Biochemist: The target is an HTH luxR-type domain-containing protein from Bacteroidota.

Target sequence: MLNYIQNIKEGDHVSFEIVFKLWHKKVYAYFFKKTASEDQATELTQLAFIKLWNFKHTLSEEHPIDLQLFKIAKTTLLDYFRKLANDERNLKLYYHKAAGEVNEQDRSFETRQQLDQVLNVLPPTRKKVFVLNRLHGYSYKEISEQLSISPRTVEKHISLALKQLNSYSSIPAIIFLIRFLN

Starting minibinder sequence: MSRERAIEYIVAMLIPFEDVSEEEAERAREVLERNMDEESLERLVRDLQEDPEKTSEAVLERIRRA

The predicted pose of the binder on its target:
Amino acid sequence: MLNYIQNIKEGDHVSFEIVFKLWHKKVYAYFFKKTASEDQATELTQLAFIKLWNFKHTLSEEHPIDLQLFKIAKTTLLDYFRKLANDERNLKLYYHKAAGEVNEQDRSFETRQQLDQVLNVLPPTRKKVFVLNRLHGYSYKEISEQLSISPRTVEKHISLALKQLNSYSSIPAIIFLIRFLN
Amino acid sequence: MSRERAIEYIVAMLIPFEDVSEEEAERAREVLERNMDEESLERLVRDLQEDPEKTSEAVLERIRRA
Repeated sequence: MLNYIQNIKEGDHVSFEIVFKLWHKKVYAYFFKKTASEDQATELTQLAFIKLWNFKHTLSEEHPIDLQLFKIAKTTLLDYFRKLANDERNLKLYYHKAAGEVNEQDRSFETRQQLDQVLNVLPPTRKKVFVLNRLHGYSYKEISEQLSISPRTVEKHISLALKQLNSYSSIPAIIFLIRFLN
Repeated sequence: MSRERAIEYIVAMLIPFEDVSEEEAERAREVLERNMDEESLERLVRDLQEDPEKTSEAVLERIRRA
């Protein structure tokens, strides 16, 4: 069994590309079954792999990469549905502001930078707890055991992280994965 | 892969695909421990890696019948 996780954590693009090639179609099928939309499945697949790369330092070497990838996919899907409802409301507010401005960019590197900026406002421990819970899908109990902190402390970190992050606009999709495909 | 790690992997993969509760995951663990030898568990792991959606659905259906 090849262990790509250590290589990916060290920033090895080749190992990341191998994982992408092995799993991207199965991740796409997961999202397509859940959304019934090719466009949504494409965007969510790209976002899931962008999250895998951007948060590679939090990957566990104790768990298989595909298990961790599909946990990221599930949390990505859940966040997407919550954001979809909020974006509809926010889009109405945007048009009522009437600047005539259209949400225009958020491809490639700008969106990736925005995601990094949003999470970098969190203190290191709070960021790790938030990423483990929201991105990797670990329960408060599992995080508590893994980090040797109380479940109440885990809950507090999550609550504070959500407060800090709510001041930011929606997290845009990032399409840097196309560069790894080509 | 040890028998215990194979069961852990199978049960953990049910969560993203089938939305099982923690209680249902624990029942699945018990069923797998009781009813499957190491070779059968390793085959399920390989099947999950090959087709996670189809295999997770089949595993959960089997668990619920047990």

Structural biologist: Every structure and binding effect here is a computed prediction, plausible perhaps, but not measured.

Biochemist: What does p.Ala12Gly do in the binder's first helix?

Structural biologist: The starting binder has no reliable placement on the target, so Ala12 has no contacts to describe. The predicted effect is strongly positive, and this mutant becomes the parent sequence. Gly12 only grazes target Leu67. Removing the methyl group may let the helix settle closer to the target.

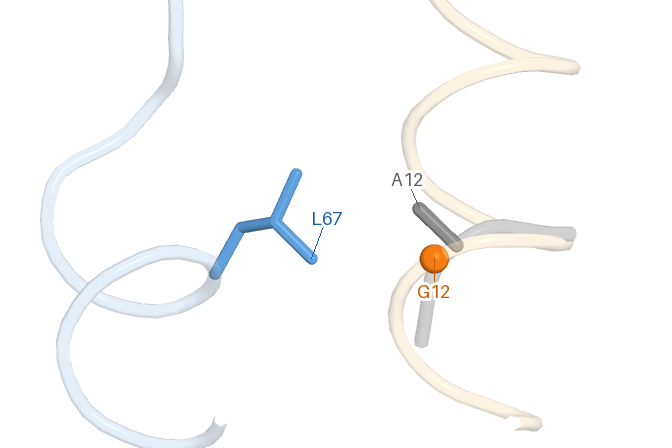
Binder mutation p.Ala12Gly near target Leu67, with the old residue in gray, the new one in orange and the target's residues in blue. In every panel, a dashed line is a polar contact in that particular model; the discussion ignores those that don't recur across predictions.

Biochemist: And next door, p.Met13Gln?

Structural biologist: Binder Met13 rests against target Leu67 and Phe70. With glutamine, the modelled interaction gets much weaker, and the binder no longer has a convincing position. A polar amide is probably a poor substitute for a greasy side chain against two hydrophobic residues.

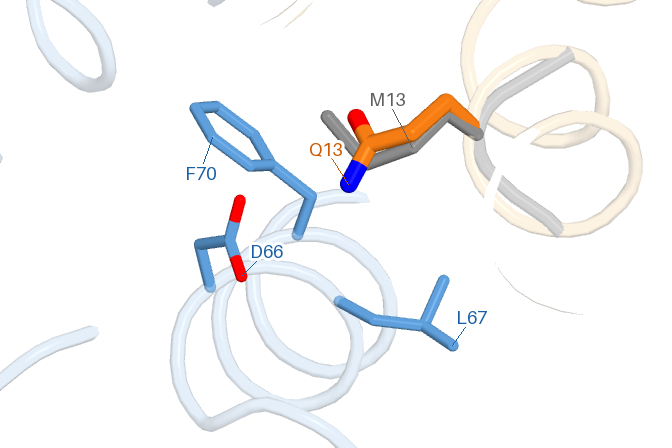
The p.Met13Gln mutant laid onto the parent's pose, with target Asp66, Leu67 and Phe70.

Biochemist: How about p.Glu53Gln, in the fourth helix?

Structural biologist: Binder Glu53 touches target Ala29 and hydrogen bonds to the backbone of target Tyr30. The predicted effect is about neutral, so the parent sequence stays. Gln53 lies against target Lys33 instead, which suggests that a negative charge is not essential here.

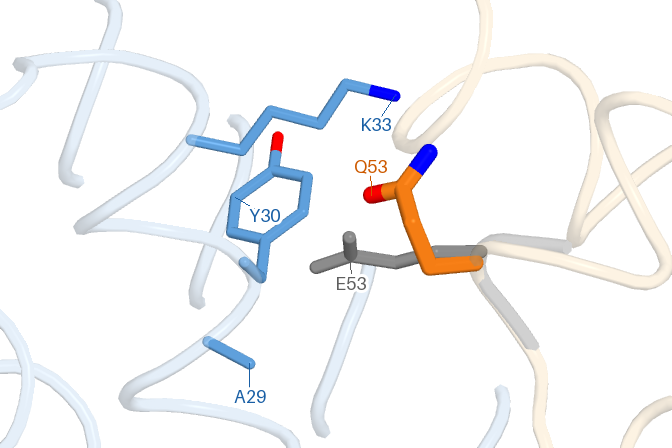
Binder mutation p.Glu53Gln with target Ala29, Tyr30 and Lys33.

Biochemist: What if the side chain keeps its charge but is shortened, with p.Glu53Asp?

Structural biologist: Compared with glutamate, which meets target Ala29 and Tyr30, aspartate leaves the modelled interaction essentially unchanged and is not adopted. Asp53 contacts target Lys33 and forms a salt bridge with it. It seems to trade one set of contacts for another of similar worth.

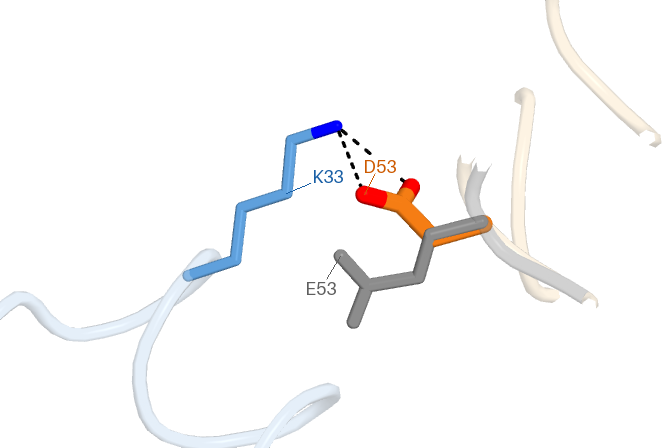
Binder mutation p.Glu53Asp beside target Lys33, with the parent laid onto the mutant's pose.

Biochemist: Back in the first helix, what happens with p.Phe17Met?

Structural biologist: Binder Phe17 sits against target Tyr30 and Phe70, while its backbone hydrogen bonds to target Lys34. This mutation has a negative predicted effect. Met17 still reaches both rings, but the backbone bond goes, as does the packing of binder Ile15 against target Lys74 and of binder Pro16 against target Tyr30. A rigid ring may seat this whole stretch better than a flexible chain does.

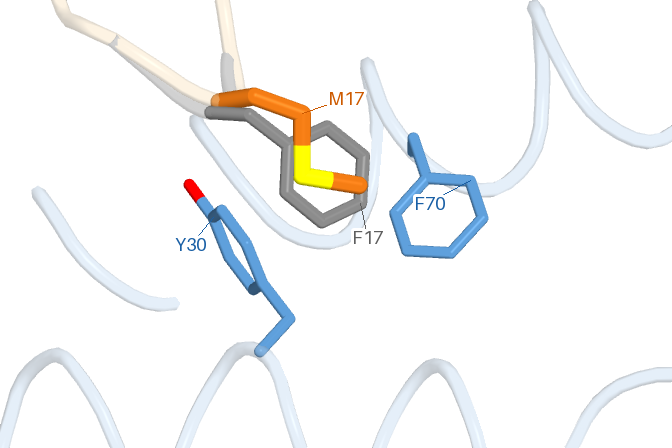
Binder mutation p.Phe17Met with target Tyr30 and Phe70, the parent superposed on the mutant's pose.

Biochemist: What about p.Glu8Pro, earlier in that helix?

Structural biologist: In the parent sequence, Glu8 hydrogen bonds to target His63. The modelled interaction becomes far weaker. Pro8 makes no consistent contact with the target, and a distant hydrogen bond between the backbone of binder Glu50 and target Lys26 also disappears. Proline lacks the backbone amide hydrogen that helices rely on, so here it may distort the helix and shift the binder.

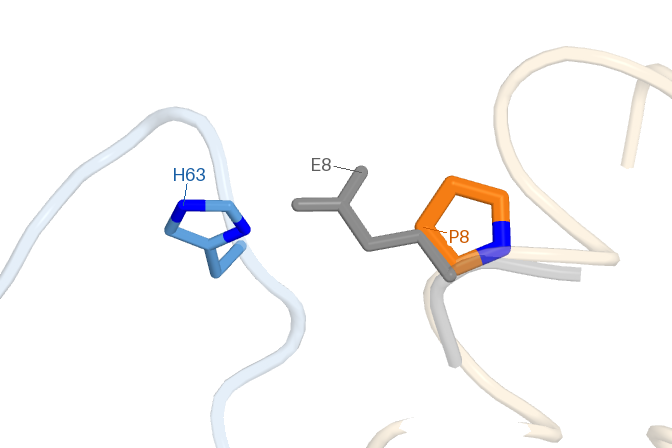
Binder mutation p.Glu8Pro beside target His63.

Biochemist: How does p.Asp19Asn fare, in the loop after that helix?

Structural biologist: Binder Asp19 forms salt bridges with target Lys34 and Lys74. The predicted effect is negative. Asn19 manages only a hydrogen bond to Lys74, and binder Pro16 comes away from target Tyr30. Since asparagine is nearly the same size as aspartate, the charge is probably what matters between these lysines.

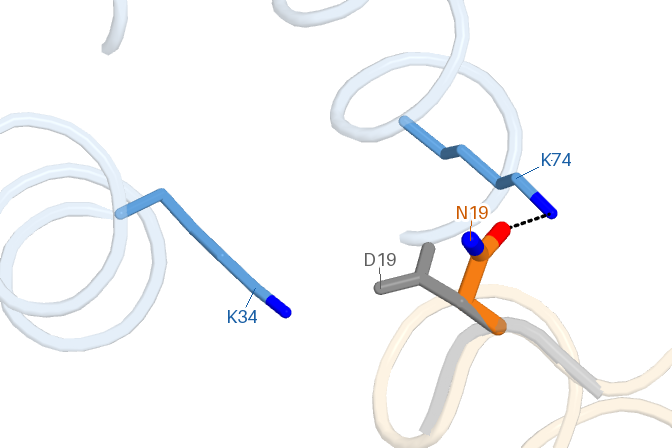
Binder mutation p.Asp19Asn with target Lys34 and Lys74.

Biochemist: In the third helix, what comes of p.Gln49Trp?

Structural biologist: Binder Gln49 leans on target Trp23, and its backbone hydrogen bonds to target Lys26. The modelled interaction gets weaker with tryptophan. Trp49 keeps both contacts and also reaches target Met1. Elsewhere, binder Glu53 gains a salt bridge to target Lys33, but target Tyr30 loses its packing with binder Pro16 and its backbone bond to binder Glu53. Accommodating the bulky ring may cost more than the added contacts return.

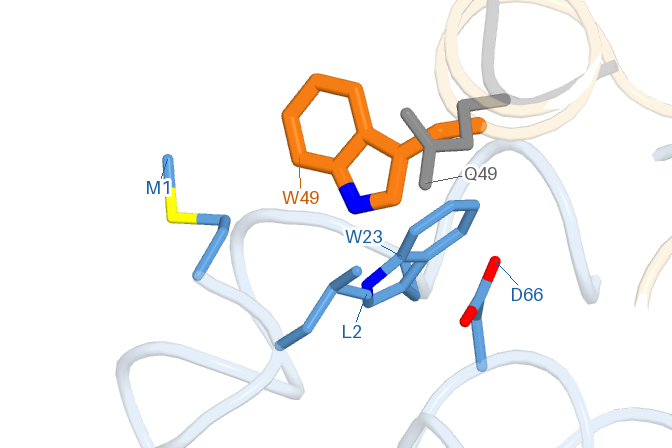
Binder mutation p.Gln49Trp with target Met1, Leu2, Trp23 and Asp66.

Biochemist: And adding a hydroxyl, with p.Phe17Tyr?

Structural biologist: This is again the binder ring that meets target Tyr30 and Phe70. The predicted effect is strongly negative. No dependable binding arrangement emerges, so there are no new contacts to inspect. The hydroxyl may lack room or a hydrogen bond partner. Taken with methionine, it suggests a site that prefers a plain, nonpolar ring.

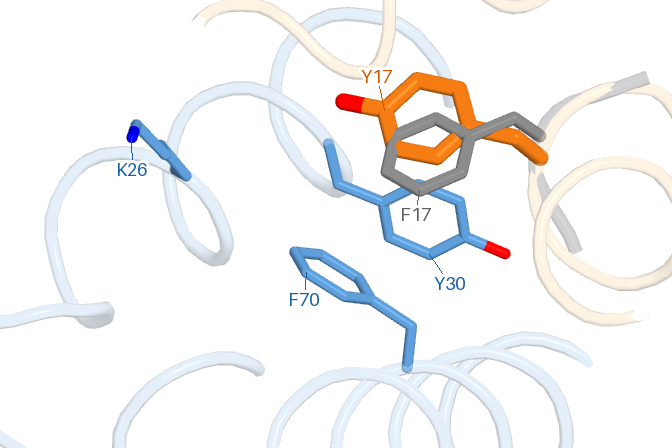
The p.Phe17Tyr mutant laid onto the parent's pose, with target Lys26, Tyr30 and Phe70.

Biochemist: What does the charge reversal p.Glu53Lys do?

Structural biologist: It replaces the glutamate beside target Ala29 and the Tyr30 backbone. The modelled interaction gets much weaker, and the mutant cannot be placed with confidence. Glutamine and aspartate are tolerated and both lie against target Lys33, so repulsion from that lysine is a likely cause.

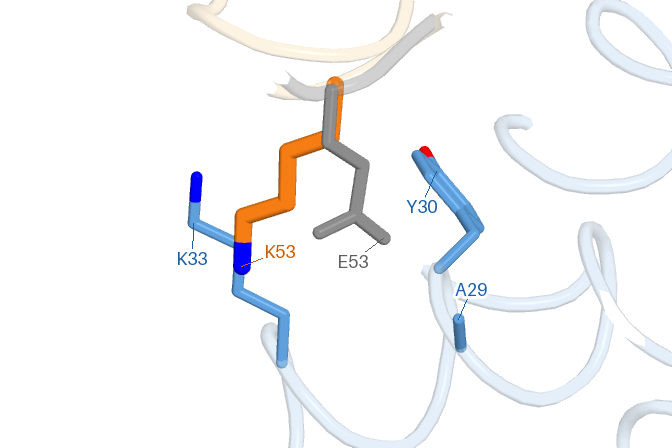
The p.Glu53Lys mutant superposed on the parent's pose, with target Ala29, Tyr30 and Lys33.

Biochemist: Returning to the third helix, how about p.Gln49Arg?

Structural biologist: Binder Gln49 has its contact with target Trp23 and its backbone bond to target Lys26. Here the predicted effect is positive, and Arg49 joins Gly12 in the parent sequence. Arginine preserves both contacts and adds a salt bridge to target Asp66. Its slender stem can lie along the ring while its charged tip reaches the acid, which may explain why it helps where tryptophan does not.

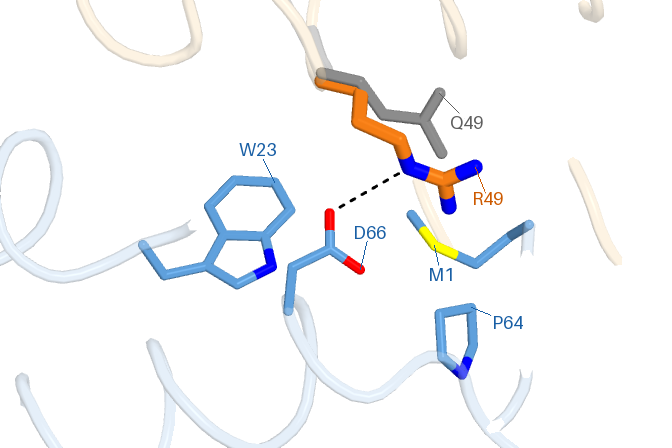
Binder mutation p.Gln49Arg with target Met1, Trp23, Pro64 and Asp66, the parent laid onto the mutant's pose.

Biochemist: What about an arginine in the first helix, p.Glu8Arg?

Structural biologist: In the new parent sequence, Glu8 only brushes target His63. The mutant's modelled interaction is weaker. Arg8 actually lies more fully against His63, so the contacts do not explain the result.

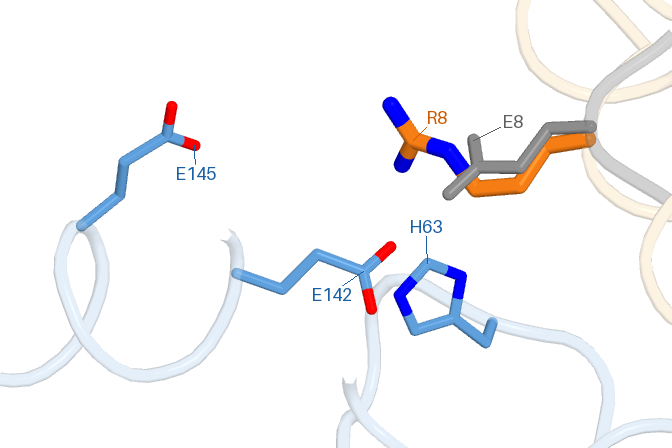
Binder mutation p.Glu8Arg with target His63, Glu142 and Glu145.

Biochemist: Further along that helix, what happens with p.Pro16Glu?

Structural biologist: Binder Pro16 nestles among target Tyr30, Phe70 and Lys74, with a backbone hydrogen bond to Tyr30. The predicted effect is large and negative, and the binder's position becomes uncertain. Despite the nearby lysine, pushing a carboxylate against two aromatic rings probably costs too much in lost hydration.

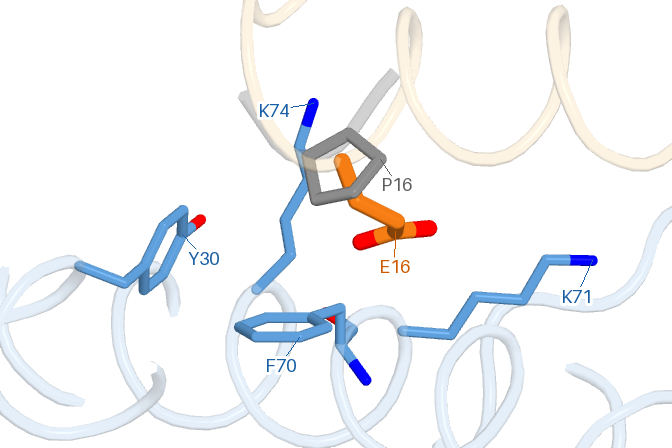
The p.Pro16Glu mutant laid onto the parent's pose, with target Tyr30, Phe70, Lys71 and Lys74.

Biochemist: How does p.Glu53Asp behave now that the binder carries Arg49?

Structural biologist: In this parent sequence, Glu53 hydrogen bonds to the backbone of target Tyr30. Again the modelled interaction is about the same, and glutamate stays. Asp53 rests against target Lys33 and forms a salt bridge with it, apparently an even exchange for the hydrogen bond.

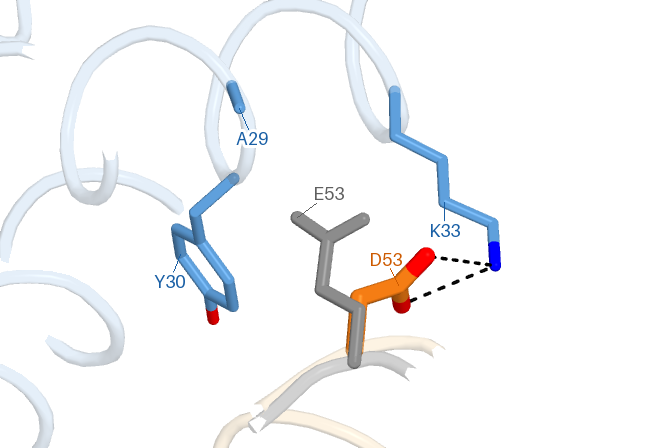
Binder mutation p.Glu53Asp with target Ala29, Tyr30 and Lys33.

Biochemist: And p.Pro16Ile?

Structural biologist: That replaces the proline touching target Tyr30, Phe70 and Lys74. The modelled interaction gets stronger, so Ile16 enters the parent sequence. It packs against the same residues and also target Lys71, although the backbone bond to Tyr30 is gone. A branched hydrophobic side chain probably suits the rings and the lysines' hydrocarbon stems. Removing proline could also help the helix, but the glutamate mutant suggests that this alone is not enough.

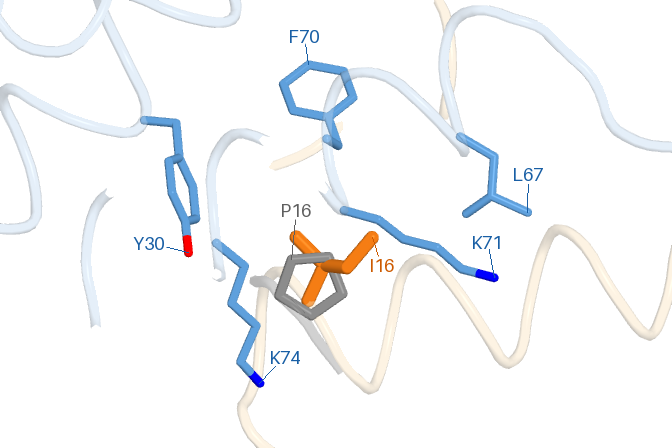
Binder mutation p.Pro16Ile with target Tyr30, Leu67, Phe70, Lys71 and Lys74.

Biochemist: At the binder's amino terminus, what does p.Met1Tyr do?

Structural biologist: Binder Met1 lies in a loop and makes only glancing contact with target Pro64. The predicted effect is negative. Tyr1 does settle against Pro64, so the contacts offer no clear reason for the loss.

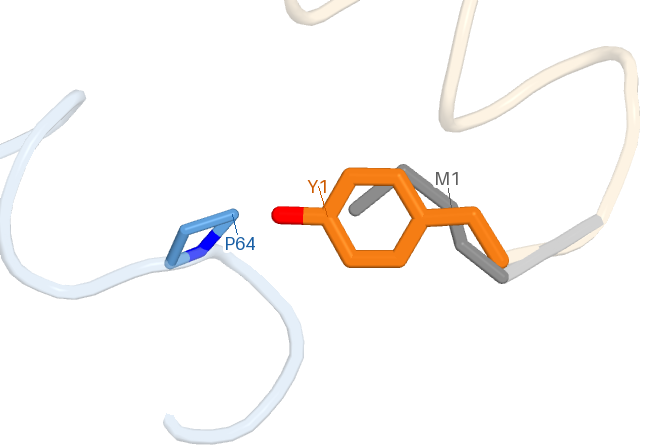
Binder mutation p.Met1Tyr beside target Pro64, with the parent superposed on the mutant's pose.

Biochemist: What about p.Glu53Lys with Ile16 and Arg49 both in the binder?

Structural biologist: Binder Glu53 now forms a salt bridge with target Lys33. Lysine makes the modelled interaction far weaker. Lys53 sits against target Lys33, putting two positive charges close together, which supports repulsion as the explanation.

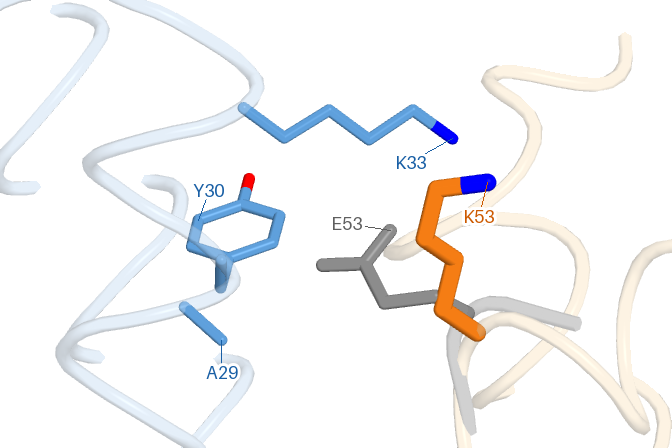
Binder mutation p.Glu53Lys with target Ala29, Tyr30 and Lys33.

Biochemist: Which design comes out best overall?

Structural biologist: The one carrying p.Ala12Gly, p.Pro16Ile and p.Gln49Arg. Its modelled interaction is much stronger than the starting binder's, and its interface is confidently predicted.

Final sequence: MSRERAIEYIVGMLIIFEDVSEEEAERAREVLERNMDEESLERLVRDLREDPEKTSEAVLERIRRA

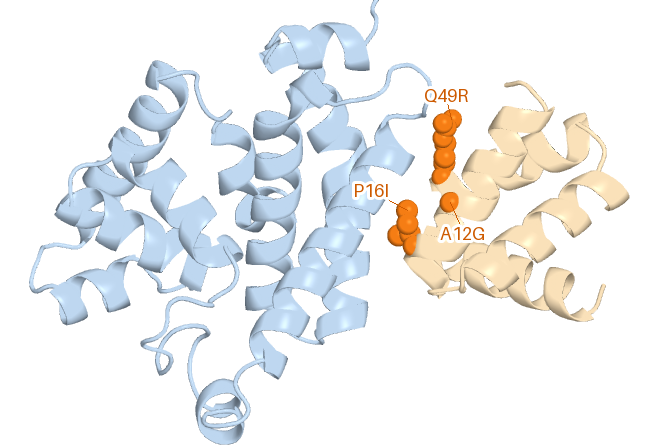
The whole final complex, with the target in pale blue, the binder in pale orange and the positions changed by p.Ala12Gly, p.Pro16Ile and p.Gln49Arg as orange spheres.

Biochemist: So what does this target want from a binder?

Structural biologist: The predictions favor a helix that presents hydrophobic side chains to target Tyr30, Leu67 and Phe70. On the binder, that means methionine at 13, isoleucine at 16 and phenylalanine at 17, with glycine at 12 probably allowing a close approach. Along the same helix, binder Tyr9 packs against target Pro64, Asp66 and Leu67 and hydrogen bonds to Asp66. Binder Arg5 bonds to the backbone of target Glu62, and the backbone of binder Ile15 to target Lys74, though no mutant tests positions 5, 9 or 15. Binder Glu8, which bonds to target His63, is preferred over proline or arginine.

Around that core, the predictions favor complementary charges: binder Asp19 between target Lys34 and Lys74, and binder Arg49 lying on target Trp23 while pairing with target Asp66. Binder position 53, facing target Lys33, accepts either acid or neutral glutamine.

They most strongly disfavor polar replacements at binder positions 13, 16 and 17, proline at 8 and lysine at 53. They also advise against methionine at 17, losing the charge at 19, and large aromatic residues at 1 or 49, where added contact comes with weaker predicted binding.